# A minibinder on the strand edge and helix of a DauR-like protein

The surface covered by this binder had two parts: the edge of a β-strand and, beside it, a largely nonpolar helix face. It belonged to a transcriptional regulator DauR-like HTH domain-containing protein, and the binder was a 66-residue miniprotein.

Target sequence: MTAPADHPLVSAVKPLVDAMGAELVGPELAEPDDVVLAWEGEDVIAVRLPQLSDSLDHILAALERRHGMPLAGLDRKAKQSVVRSLEARGAFAVRHGVETVAGALGVSRFTVYNYLNREHAAKGE

Starting binder: QNRFNATYDEARNRITFTKSGGDGTPITLFAMLKFIAALLEQGYIDDEEADALFEVAYKLFKEANQ

In the starting design, the binder's second strand paired with the target's V36, A38 and E40 through backbone hydrogen bonds. The binder's two helices lay against the target helix bearing A12, P15, L16 and M20.

Every structure here, and the effect of every sequence change, was computed rather than measured. Each candidate carried one or two swaps and was compared with the current lead, the best design up to that point.

## The strand pairing and the loop between the helices

The first candidate, F17M, was predicted to bind much more weakly. On the binder's second strand, F17 had rested against the target's L9 and W39 while its backbone hydrogen-bonded to the target's A38 and E40. With methionine, no reliable bound arrangement emerged. A rigid aromatic ring probably filled this space and steadied the pairing better than a flexible chain could.

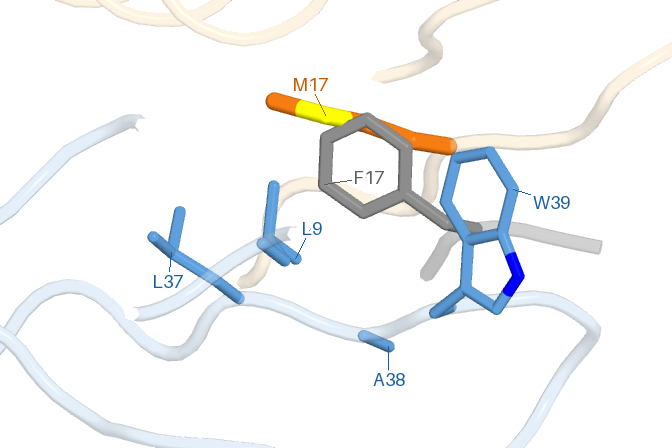
F17M near the target's L9, L37, A38 and W39, with the old side chain in gray, the new one in orange and target residues in blue. Throughout, dashed lines are the polar contacts of just the one model drawn; a bond that most other predictions lack is treated as absent in the text.

Y44K, in the loop between the binder's helices, was expected to reduce affinity. The tyrosine had hydrogen-bonded to the backbone of the target's D33 and touched its L49 and R89. Lysine lay against the target's V35 and L49 but made neither the hydrogen bond nor the R89 contact, suggesting that its slender chain only partly replaced the ring and hydroxyl.

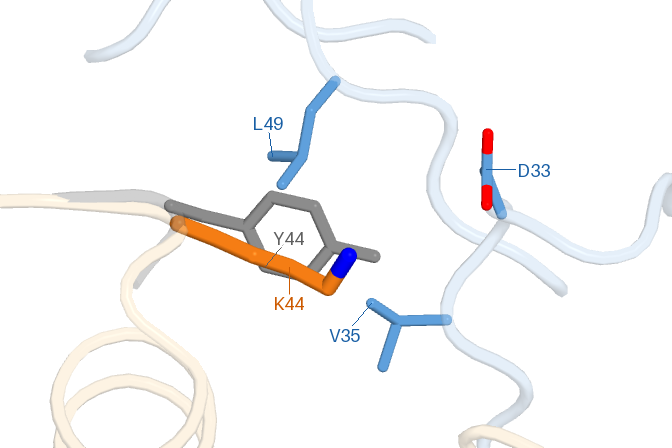
Y44K beside the target's D33, V35 and L49.

For T18Q, on the second strand, predicted affinity was essentially unchanged. Threonine had leaned on the target's E40, whereas glutamine only grazed its W39 and E40, and the binder's Y44 lost touch with the target's R89. Neither lost contact appeared to matter much. The starting design remained the current lead.

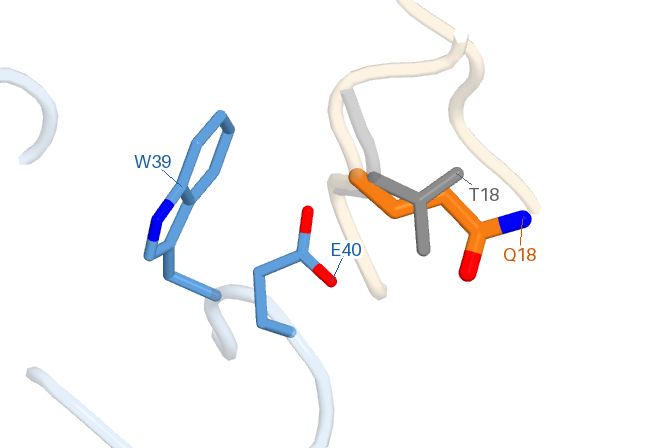
T18Q next to the target's W39 and E40.

## The first helix and the flanking loops

Combining M32L and D46Y had a strongly negative predicted effect. In the binder's first helix, M32 had sat against the target's L16, while D46, in the following loop, had only brushed the target's R65. The candidate could not be docked with confidence. Branched leucine may have fitted poorly, or tyrosine may have been too bulky, but the two effects could not be separated.

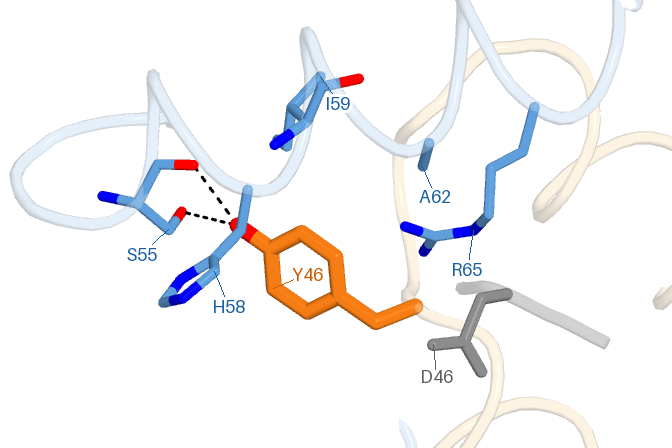
D46Y with the target's S55, H58, I59, A62 and R65.

The candidate carrying L40R and Y44D was also predicted to bind far more weakly. The binder's L40, in the first helix, had made no lasting target contact, whereas Y44 had reached the target's D33, L49 and R89. No dependable complex was obtained. Aspartate removed the ring and put a negative charge near the target's D33, a plausible cost, though the new arginine may have contributed.

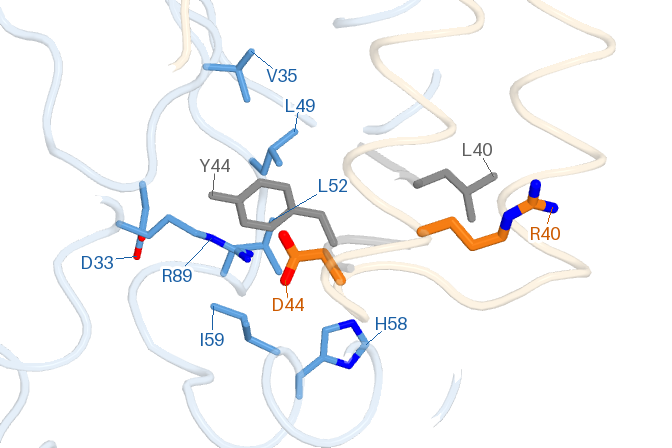
L40R and Y44D, overlaid on the earlier pose, with the target's D33, V35, L49 and R89.

Together, F35Y and Q42A were expected to reduce affinity sharply. From the first helix, F35 had nestled among the target's L16, M20, V35 and V47, and Q42 had hydrogen-bonded through its backbone to the target's R89. The binder's placement became uncertain. Alanine retains that backbone group, so suspicion fell more on burying a hydroxyl in a nonpolar pocket, although neither swap was tested alone.

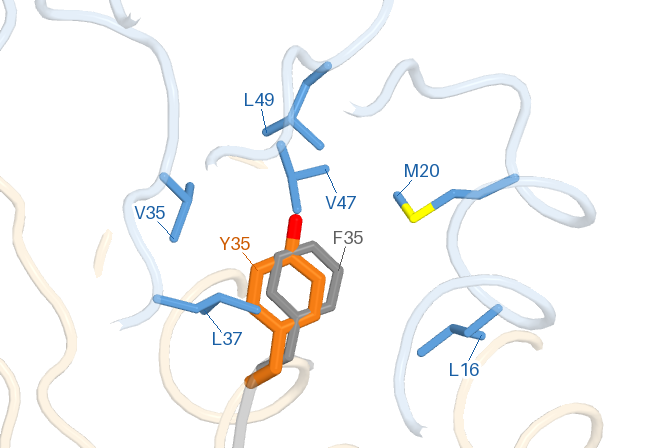
F35Y, overlaid on the earlier pose, among the target's L16, M20, V35, L37, V47 and L49.

With A31K and F35H, both in the first helix, the predicted effect was large and negative. The binder's A31 had lain just within reach of the target's L9, A12 and V13, one turn from F35 and its pocket. No convincing binding mode remained. A long, charged lysine and a smaller, polar histidine each seemed ill suited to these greasy surroundings, and either could have been responsible.

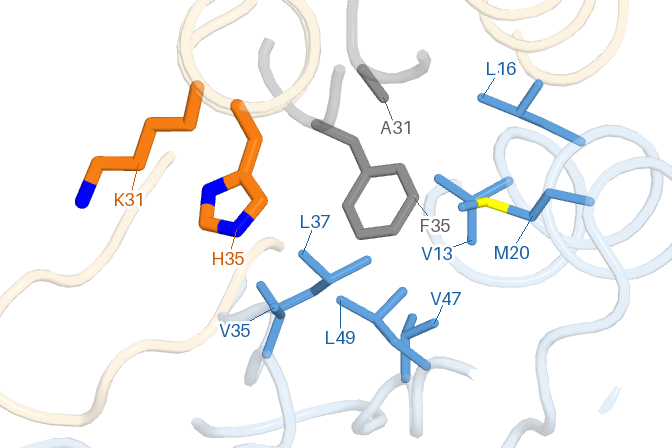
A31K and F35H, overlaid on the earlier pose, near the target's V13, L16, M20, V35 and V47.

E10L, in the loop before the binder's second strand, was predicted to bind more weakly. Neither glutamate nor leucine kept up any contact with the target, so the interface contacts did not explain the result.

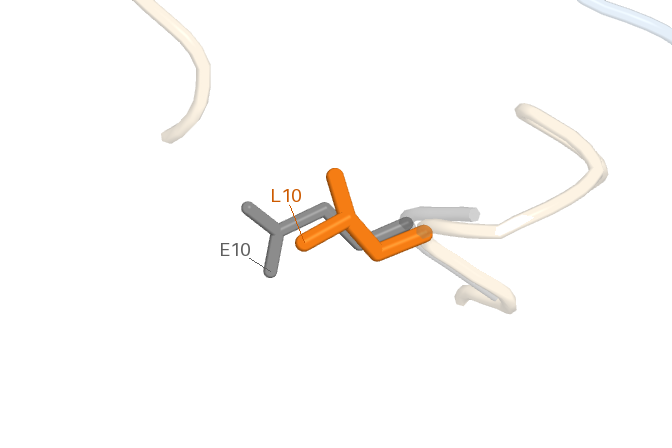
E10L, with no target residue close enough to be drawn.

M32K was expected to reduce affinity substantially. Methionine's contact with the target's L16 gave way to a complex too uncertain to interpret. Lysine resembles methionine in reach, but its compact ammonium tip may have found no suitable partner on this helix face. The starting design was still the current lead.

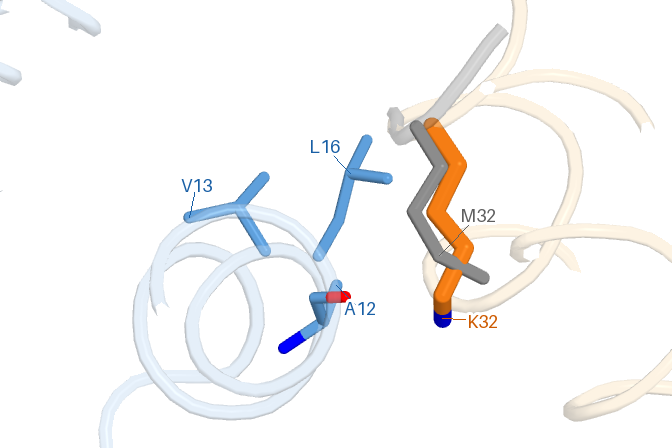
M32K, overlaid on the earlier pose, facing the target's A12, V13 and L16.

## The second strand and the contacts with the target helix

I15T had a strongly negative predicted effect. The binder's I15 had lain against the target's V35 and L37, with backbone hydrogen bonds to its V36 and A38. Threonine left no trustworthy docked structure. It kept isoleucine's β-branch but was smaller and polar, which suggested that the pairing relied on a substantial hydrophobic side chain here.

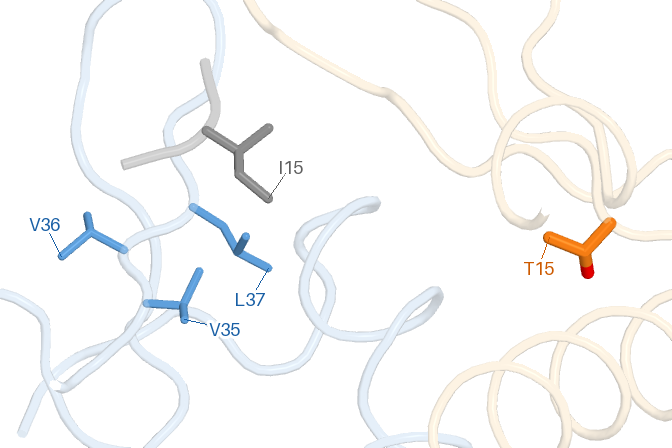
I15T, overlaid on the earlier pose, beside the target's V35, V36 and L37.

The candidate with R14V and M32R was predicted to bind more tightly. On the second strand, R14 had touched the target's V36, hydrogen-bonded to its G41 backbone and formed a salt bridge with its D43. Valine, which favors strands, kept only the V36 contact. In the first helix, R32 preserved methionine's contact with the target's L16, and also rested on the target's A12 and hydrogen-bonded to its backbone. Elsewhere, the binder's L53 gained the target's L16, and the binder's Y44 exchanged the target's R89 for V35.

Arginine's longer reach and broad guanidinium group may have allowed a fit that lysine could not achieve, but neither swap could be credited alone. Both were carried forward in what became the current lead.

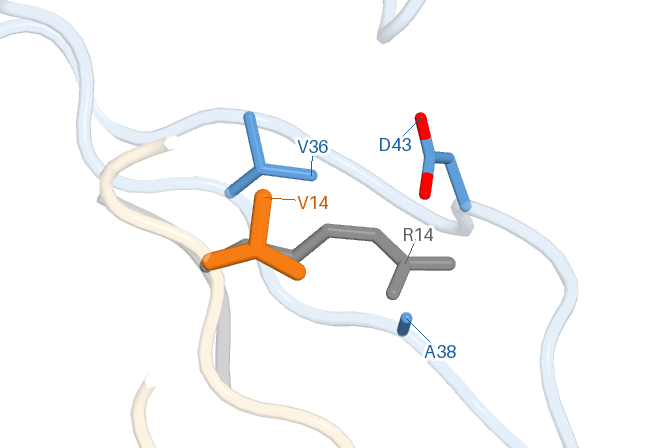
R14V with the target's V36, A38 and D43.

Adding T16Y and F35Y was expected to reduce affinity greatly. The binder's T16 had sat on the target's A38, and F35 by then contacted the target's V13, L16, M20 and V47. No well-defined complex resulted. This second large drop involving F35Y strengthened the suspicion that the pocket disfavored a hydroxyl, though a bulky tyrosine on the strand could also have interfered.

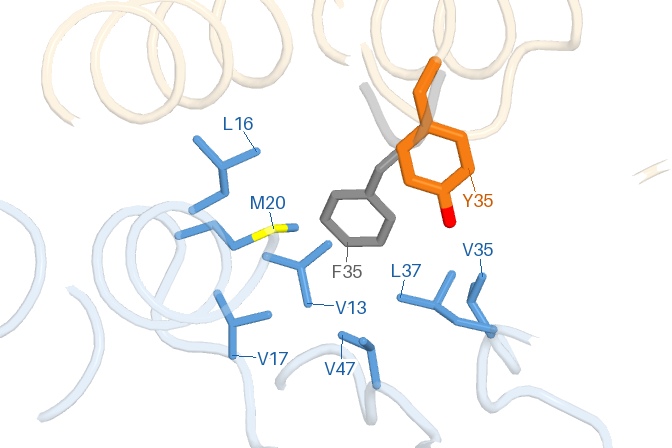
F35Y, overlaid on the earlier pose, among the target's V13, L16, V17, M20, L37 and V47.

V56I, in the binder's second helix, made no appreciable difference to predicted affinity. Both side chains touched the target's L16, so the extra carbon was apparently accommodated without adding anything useful. The swap was not kept.

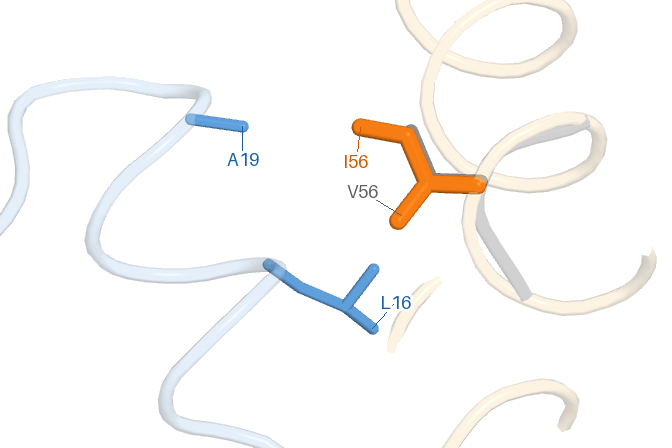
V56I near the target's L16 and A19.

## Along the sheet edge and the helix beside it

The predicted effect of N13I was negative. At the start of the binder's second strand, asparagine had hydrogen-bonded to the backbone of the target's D33 and D34. Isoleucine could not do so, although it retained the contact with the target's V35 and the backbone pairing with V36. The binder shifted: its F17 and F35 reached the target's L37, while its T18 left the target's E40. The polar side chain had probably helped position this end of the strand.

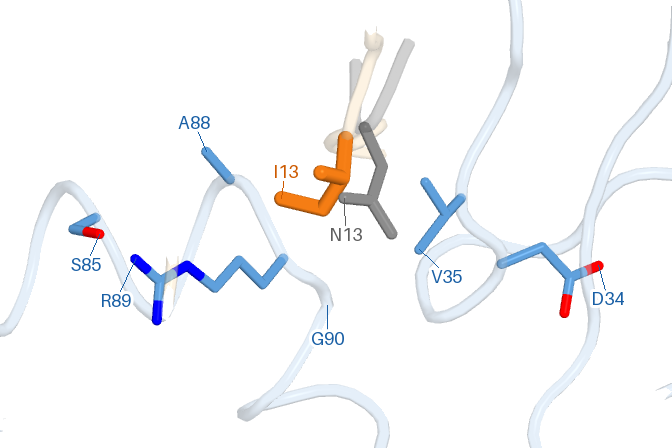
N13I with the target's D34, V35, S85, A88, R89 and G90.

A candidate bearing A31L and I36V, both in the first helix, was predicted to bind far more weakly. The binder's A31 had skimmed the target's L9 and A12, and I36 had pressed on the target's L16. The new binder could not be placed reliably. Leucine may have crowded a tight gap, or valine may have left the target's L16 less well covered.

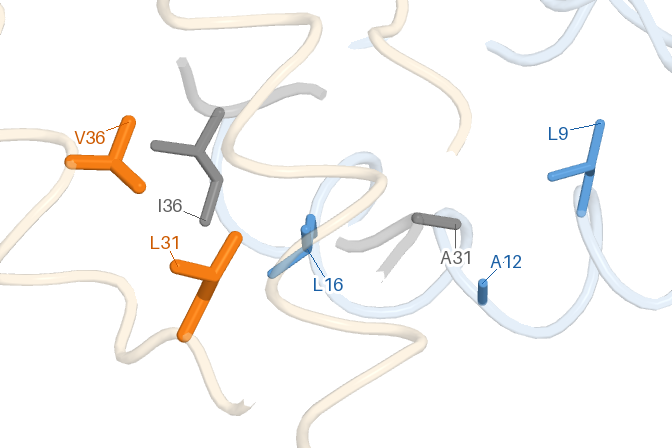
A31L and I36V, overlaid on the earlier pose, against the target's L9, A12 and L16.

I15L was expected to enhance affinity. Leucine kept isoleucine's backbone bonds to the target's V36 and A38 and its contact with L37, but no longer touched the target's V35. The binder's F35 now also reached the target's L37, while the binder's N13 lost its contacts with the target's D33 and V35. Unlike threonine, leucine preserved the hydrophobic bulk, and its different branching may have let the neighboring ring settle better. This candidate became the current lead.

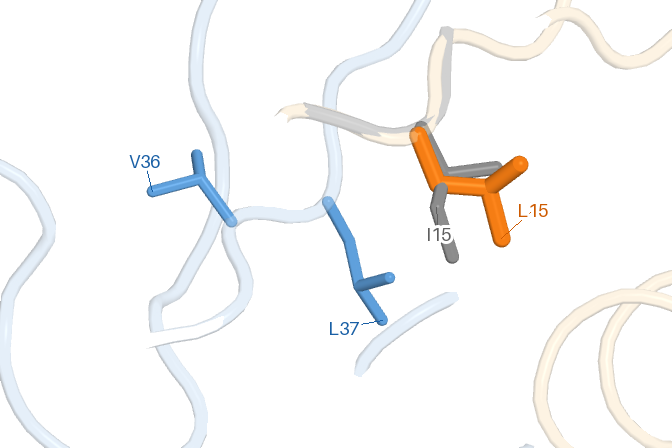
I15L beside the target's V36 and L37.

For T16D, the predicted effect was strongly negative. Aspartate kept threonine's contact with the target's A38 and added a hydrogen bond to the target's G41 backbone. However, the binder moved, and its T18 and K19 lost their contact and backbone hydrogen bond, respectively, with the target's E40. Aspartate is a poor strand former, and its charge may have been unwelcome near the target's E40 and D43. The swap was discarded.

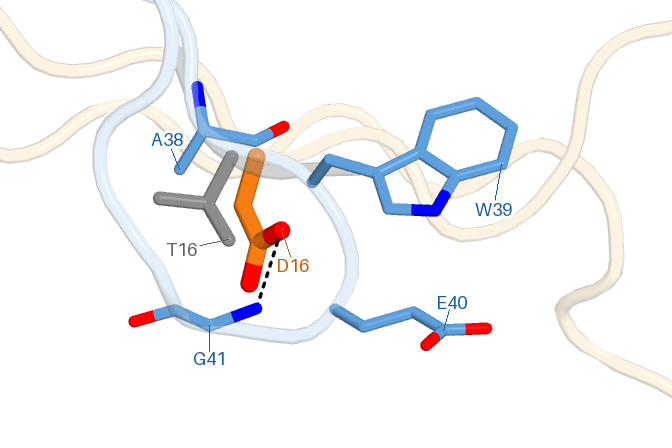
T16D with the target's A38, W39, E40 and G41.

## The interface as a whole

The best design carried R14V, I15L and M32R, and was predicted to bind much more tightly than the starting design. In its confidently modelled interface, the target's D43 formed a salt bridge with the binder's R12, having earlier paired with R14.

Final binder: QNRFNATYDEARNVLTFTKSGGDGTPITLFARLKFIAALLEQGYIDDEEADALFEVAYKLFKEANQ

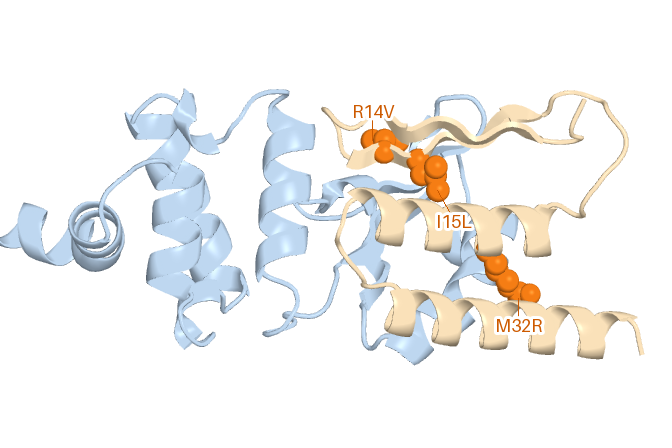
The final complex, with the target in pale blue, the binder in pale orange and the side chains that differ from the start as orange spheres.

The predictions favored a binder whose residues 13 to 19 paired with the target's V36, A38 and E40. Along that binder strand, they preferred asparagine to isoleucine at 13, a sizeable hydrophobe at 15 (leucine above isoleucine), threonine to aspartate at 16, and phenylalanine at 17 against the target's L9 and W39. Position 18 accepted threonine or glutamine.

On the helical side, they favored keeping the binder's F35 in the nonpolar pocket around the target's L16, L37 and V47, and a small alanine at 31, though both preferences rested on paired swaps. Arginine at binder position 32, reaching the target's A12 backbone, was favored in combination with valine at 14. The binder's Y44 was preferred to lysine, and position 56 tolerated valine or isoleucine.

The changes to avoid, as modelled, were polar groups at the binder's hydrophobic positions 15 and 35, lysine at 32, loss of the ring at 17 or 44, and a negative charge at 16 beside the target's acidic loop.